# Reading a minibinder's interface with a BTB domain

A histidine on one strand of the target, a BTB domain-containing protein from catfish (Ictaluridae), sits amid a cluster of side chains from an 80-residue minibinder. All structures and binding effects here are predicted by computer modelling, not measured.

Target sequence: MNYYSYSSQLCDVIIEVEGTHFHAHRSVLCELSPYFRALFVRWNSPGQFIYTIPGVAQKIMKSIIQYGYSQRIRITRKNVQALLEAADYLLVEDIVHLCGQFLEK

Starting binder: MKILKIEKEGNKFLIEIFDGQIYARNENTGYRQMKFLDDEDDEDEDDEDYAEYFIPRKGQTEEDFELSLEVIKEVVKLLQ

Mutated residues always belong to the binder. Each step is compared with the parent sequence, the best design so far.

## Step 1: R32P and F36Y

R32 lies against target V28 and Y69 and pairs with E31, while F36 rests on target F22, K62 and Q66. Would these mutations likely compromise the binder's hold?

Yes, they likely would, so the parent sequence stays. Y36 retains the old partners, but P32 reaches only Y69. Proline lacks a backbone NH and may disturb its strand.

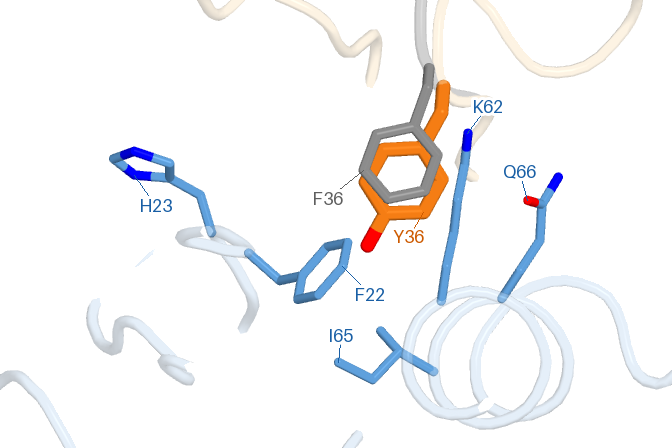
F36Y beside target F22, K62 and Q66, with the old side chain gray, the new one orange and target residues blue. Here and below, any dashes link polar atoms that lie close in one sampled model; the description keeps to bonds found in a majority of the models.

## Step 2: F18I and D49N

F18 touches target H23. D49 forms a backbone hydrogen bond with target R77 and a salt bridge with K105. Would the variant bind better or worse?

Worse, by prediction, and it is dropped. I18 still meets H23, but N49 merely leans on R77. Removing an acid beside these basic residues may be the cost.

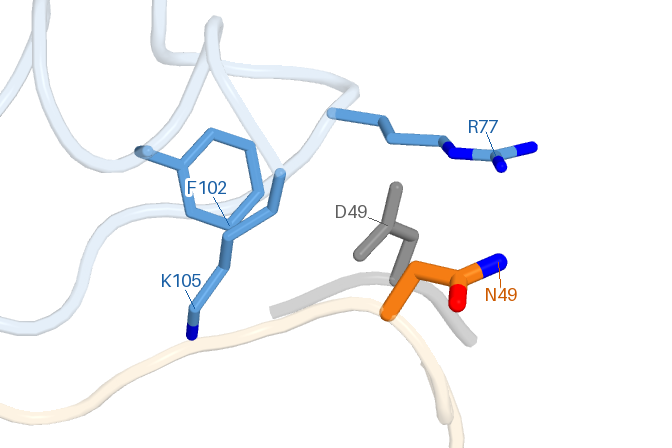
D49N near target R77 and K105.

## Step 3: D19E and L37V

D19 hydrogen-bonds to target H23, and L37 has no lasting contact. Do these mutations reduce affinity?

No, predicted affinity seems steady, and the parent sequence remains. E19 touches H23 without the hydrogen bond, suggesting that the bond matters little.

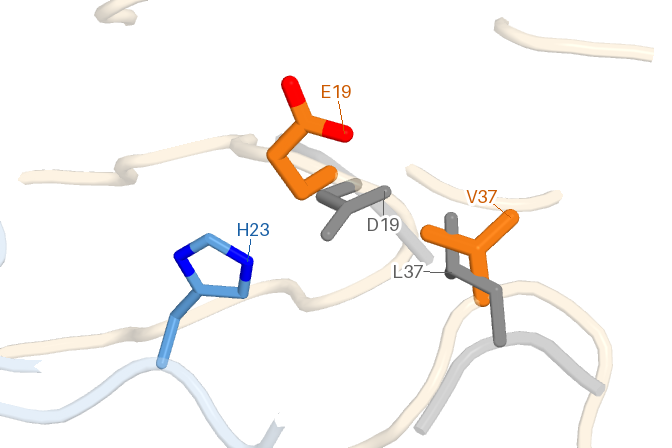
D19E and L37V, with target H23.

## Step 4: F18Y and F36L

F18 contacts target H23, and F36 covers target F22, K62 and Q66. Does binding rise?

No, computed binding falls, and neither mutation is kept. Y18 adds a hydrogen bond to the target's C11 backbone, but L36 touches only K62. The lost packing, if uncompensated, could explain this.

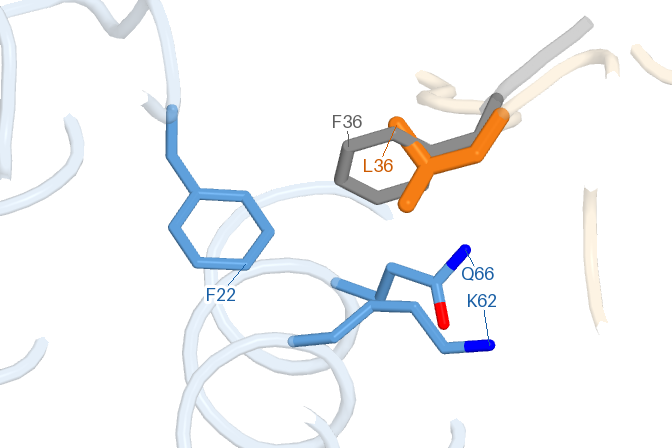
F36L near target F22, K62 and Q66.

## Step 5: Y23F and D41E

Binder Y23 nestles against target C11, H25 and Y69 and hydrogen-bonds to the target's H23 backbone. D41 has no stable partner. Are these mutations likely to weaken the hold?

That is unlikely; the hold probably tightens, and this becomes the parent sequence. F23 trades the hydrogen bond for added packing on target H23 and A24, while E41 pairs with target K59. A snugger nonpolar fit or the new salt bridge could be responsible.

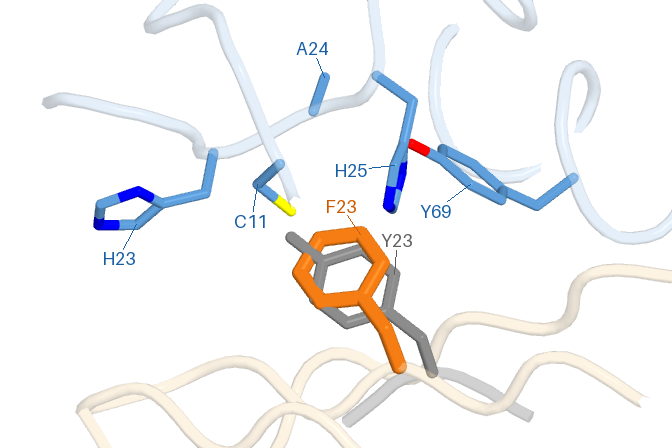
Y23F among target C11, H23, A24, H25 and Y69.

## Step 6: F23R and D46Q

F23 sits among target C11, H23, A24, H25 and Y69, whereas D46 grazes target K78. Is this variant a better or worse binder?

It is predicted to be far worse and is discarded. R23 hydrogen-bonds to the target's H23 backbone but packs only against Y69, and Q46 makes no lasting contact. A flexible, charged chain probably suits this pocket poorly.

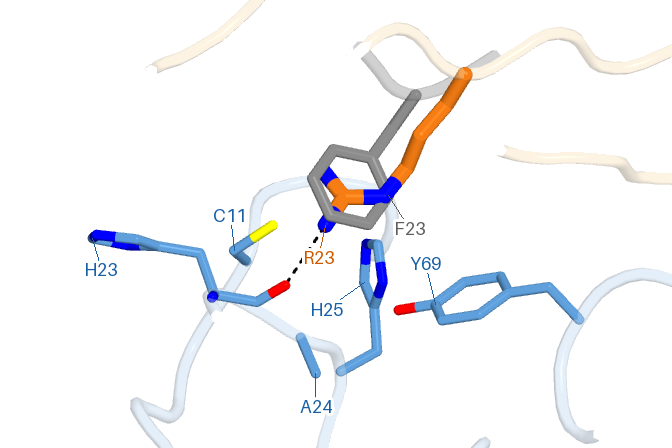
F23R with target C11, H23, A24, H25 and Y69.

## Step 7: F23M and P56H

F23 fills that same pocket, and P56 brushes target Q71. Does affinity drop?

Yes, modelled affinity seems to decrease, so the parent sequence stands. M23 retains only target C11 and Y69, and H56 finds no partner. Greasiness alone may not replace a flat ring.

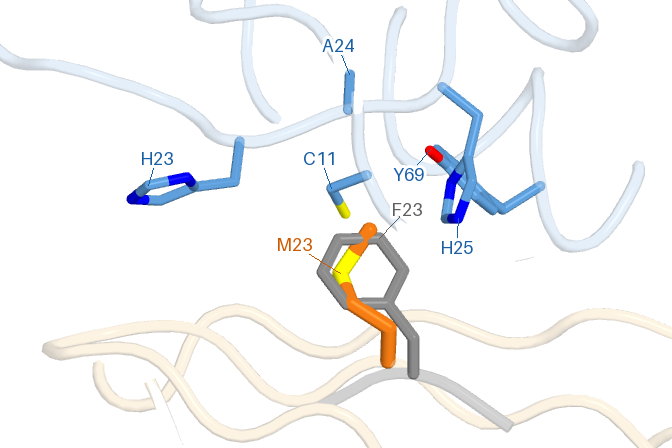
F23M with target C11, H23, A24, H25 and Y69.

## Step 8: D38L and E43Q

D38 forms a salt bridge with target K62, while E43 has no regular partner. Does binding increase?

No, it is predicted to stay flat, and neither mutation is adopted. L38 only skims K62, so this loop's salt bridge appears dispensable.

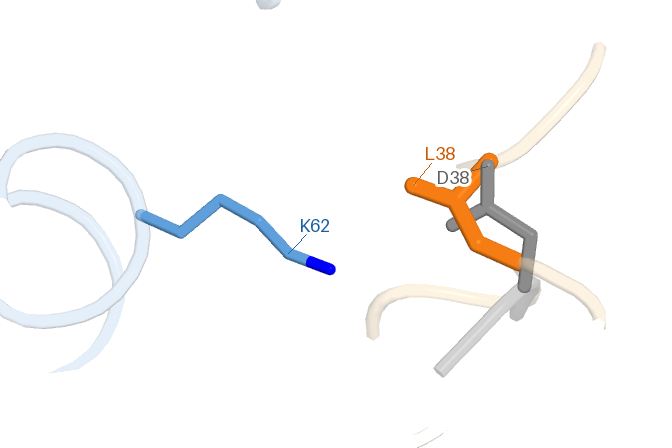
D38L beside target K62.

## Step 9: R25E and I55N

R25 hydrogen-bonds to target Q9. I55 bonds through its backbone to target Q71 and lies against D94 and L98. Would the binder's grip suffer?

Probably not; it is expected to tighten, and both mutations carry forward. E25 has no steady contact here, while N55 keeps the Q71 bonds and adds hydrogen bonds to target Y67 and D94. An amide plausibly suits these polar neighbours, though R25E may contribute.

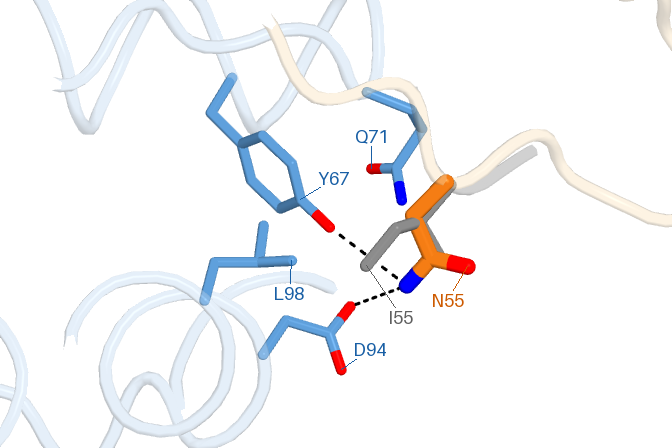
I55N among target Y67, Q71, D94 and L98.

## Step 10: F18E, E27S and K35V

F18 rests on target H23, E27 has no stable contact, and K35 grazes target Q66. Would binding be better or worse?

Neither; the prediction is about the same, and the parent sequence stays. E18 touches target C11 and H23, while S27 and V35 make only glancing contacts. Position 18 apparently needs no ring.

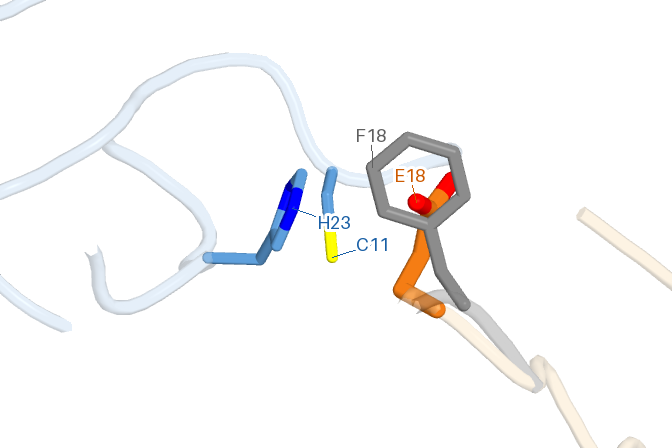
F18E near target C11 and H23.

## Step 11: E52R and R57I

E52 pairs with target R72. R57 pairs with target E31 and hydrogen-bonds to Q71 and the G68 and Y69 backbones. Do these mutations lower affinity?

Yes, predicted affinity declines, and both are dropped. R52 brings positive charge close to target R74, and I57 only rests on Q71. Repulsion and lost polar bonds may both contribute.

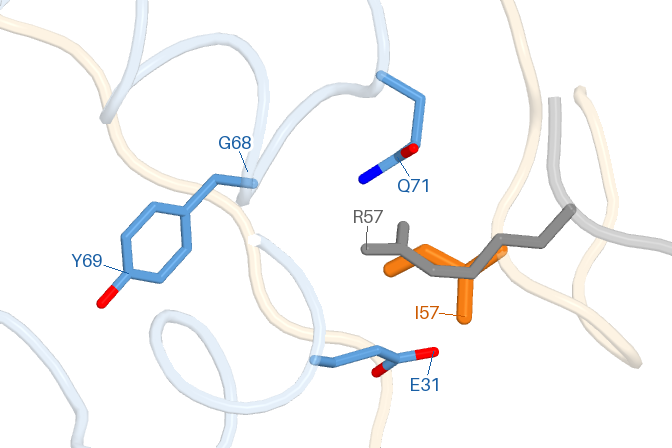
R57I with target E31, G68, Y69 and Q71.

## Step 12: D44N, Y50H and Y53F

D44 brushes target R74, and Y50 lies on R74 and T76. Y53 bonds backbone to backbone with target I73, packs against I75, L98, Q101 and F102, and hydrogen-bonds to the F102 backbone. Does binding go up?

No, computed binding goes down, and the variant is set aside. N44 and H50 preserve their contacts, but F53 loses Q101 and F102. The missing hydroxyl may have anchored the ring.

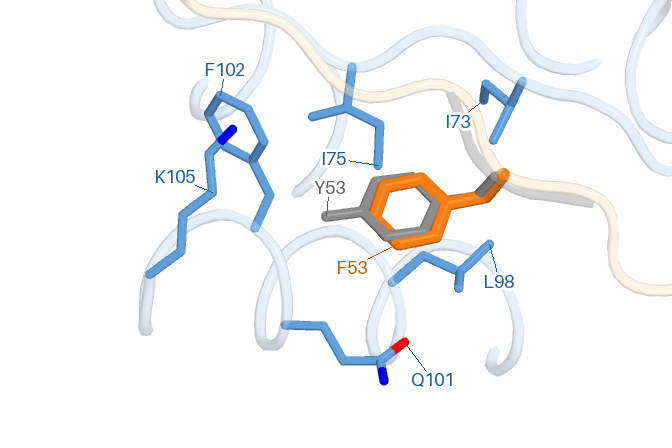
Y53F among target I73, I75, L98, Q101 and F102.

## Step 13: M34K and Y53F

M34 lies against target Q66 and Y69, and Y53 reaches from target I75 to F102. Is the hold likely to be compromised?

Yes, it likely is, so the parent sequence remains. K34 gains a hydrogen bond to the target's H23 backbone but stops packing on Q66. F53 again loses Q101 and F102, hinting at a shared cause without isolating it.

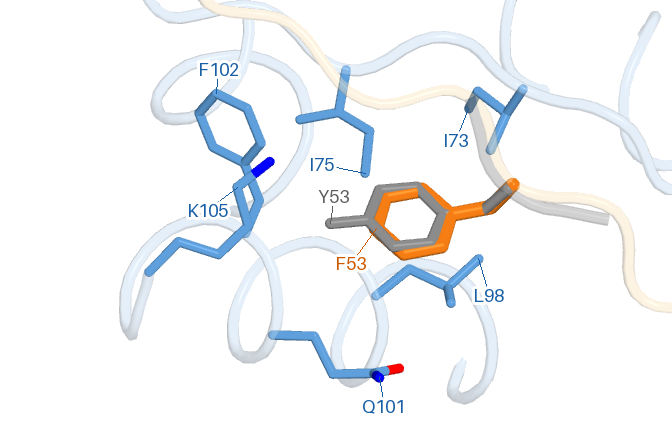
Y53F with target I75, L98, Q101 and F102.

## Step 14: F18V, Q33M and F65Y

F18 touches target H23, Q33 skims target Y69 and S70, and F65 rests on target R72. Does this variant bind better or worse?

Better, according to the model, and it becomes the parent sequence. V18 and Y65 keep the same partners, and M33 grazes Y69. Elsewhere, binder E27 gains a hydrogen bond to target Q9, but the mutated residues' own contacts do not explain the gain.

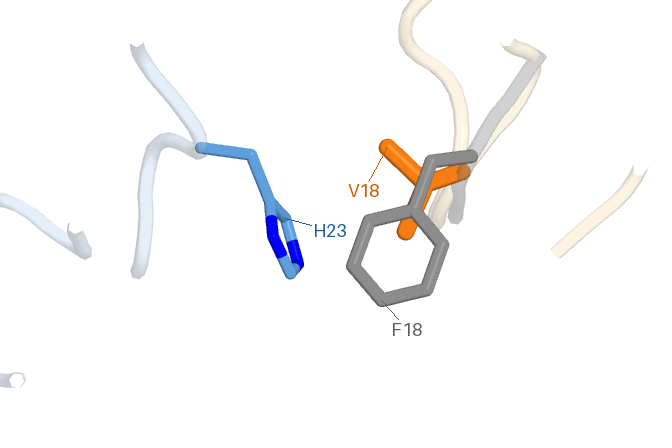
F18V beside target H23.

## Step 15: K5E, D19G and R32Q

K5 has no lasting contact, D19 hydrogen-bonds to target H23, and R32 lies on target V28 and Y69. Is affinity reduced?

No, predicted affinity holds steady, and the parent sequence stays. G19 hardly reaches H23, and Q32 retains only Y69. Arginine thus seems optional at 32, so any harm from proline in step 1 may involve the backbone.

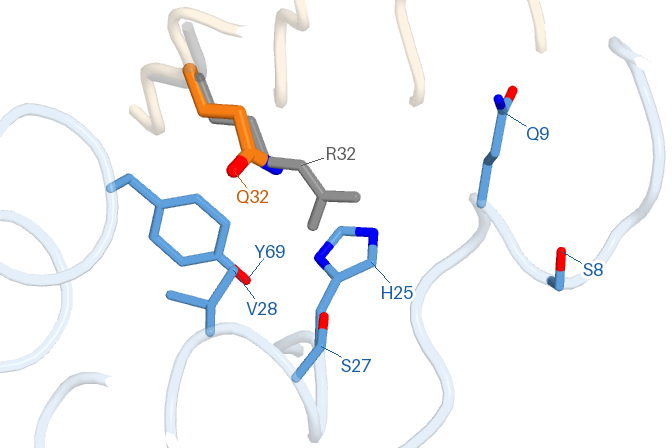
R32Q near target V28 and Y69.

## Step 16: K35F and F36E

K35 brushes target Q66, and F36 rests on target F22, K62 and Q66. Does binding rise?

No, modelled binding is level, and neither mutation is kept. F35 still only brushes Q66, while E36 gives up F22 and Q66 but forms a salt bridge with K62. That pairing, unavailable to leucine in step 4, may offset the lost packing.

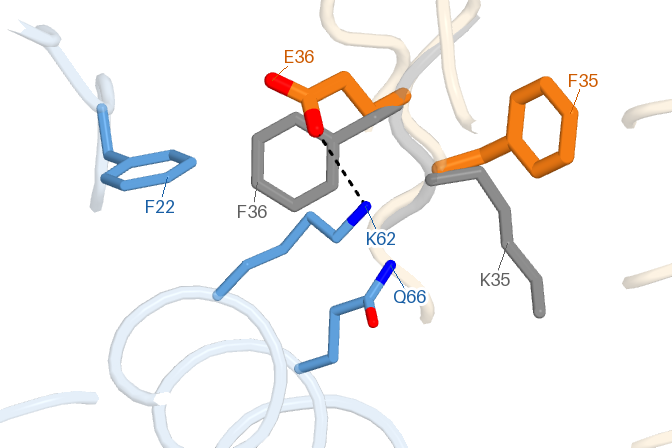
F36E and K35F with target F22, K62 and Q66.

## Step 17: Q21V, A51L and Y53F

Q21 contacts target F22 and H23, and A51 touches target F102. Y53 packs on target I75, L98 and F102 and hydrogen-bonds to the F102 backbone. Would these mutations loosen the hold?

That is unlikely; it probably stays the same, as does the parent sequence. V21 loses contact, L51 also reaches target K105, and F53 this time packs on Q101 and F102. Preserved packing may make up for the missing hydroxyl.

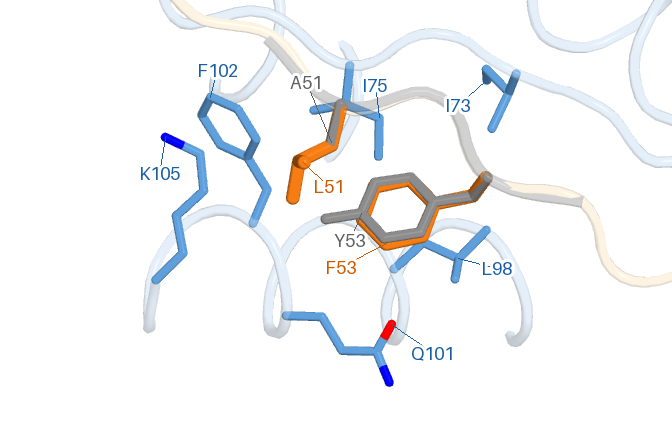
Y53F and A51L with target I75, L98, Q101, F102 and K105.

## The final design

The best design comes from step 14 and carries F18V, Y23F, R25E, Q33M, D41E, I55N and F65Y. It is predicted to bind far better than the start, with a confidently modelled interface.

Final binder: MKILKIEKEGNKFLIEIVDGQIFAENENTGYRMMKFLDDEEDEDEDDEDYAEYFNPRKGQTEEDYELSLEVIKEVVKLLQ

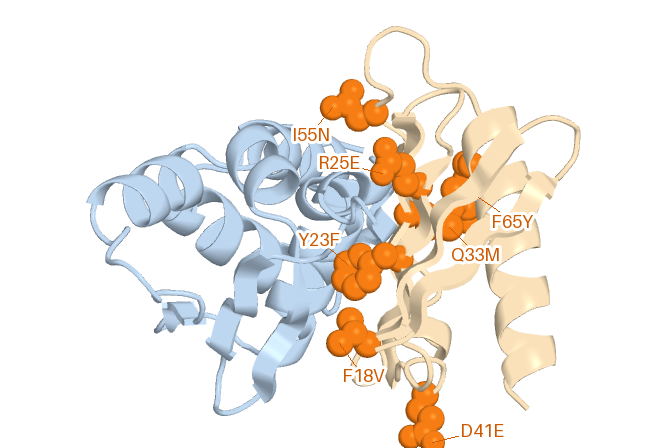
The final complex, with the target pale blue, the binder pale orange and side chains that differ from the start as orange spheres.

## What this target wants

The predictions favor phenylalanine at binder position 23, against target C11, H23, A24, H25 and Y69. They also favor a binder strand paired with the target's through A51 and Y53, with the ring at 53 reaching target F102; tyrosine does this more reliably than phenylalanine. Asparagine suits position 55, beside target Y67 and D94, and methionine suits 34. Position 36 accepts phenylalanine or a glutamate paired with target K62.

Charges are best kept complementary, with binder D49 facing target R77 and K105, E52 near target R72 and R74, and R57 facing target E31. Positions 19 and 38 look tolerant, and 18 needs no ring.

The predictions argue against arginine or methionine at 23, proline at 32, leucine at 36 and positive charge at 52. Because every step combines mutations, each single-position preference remains an inference.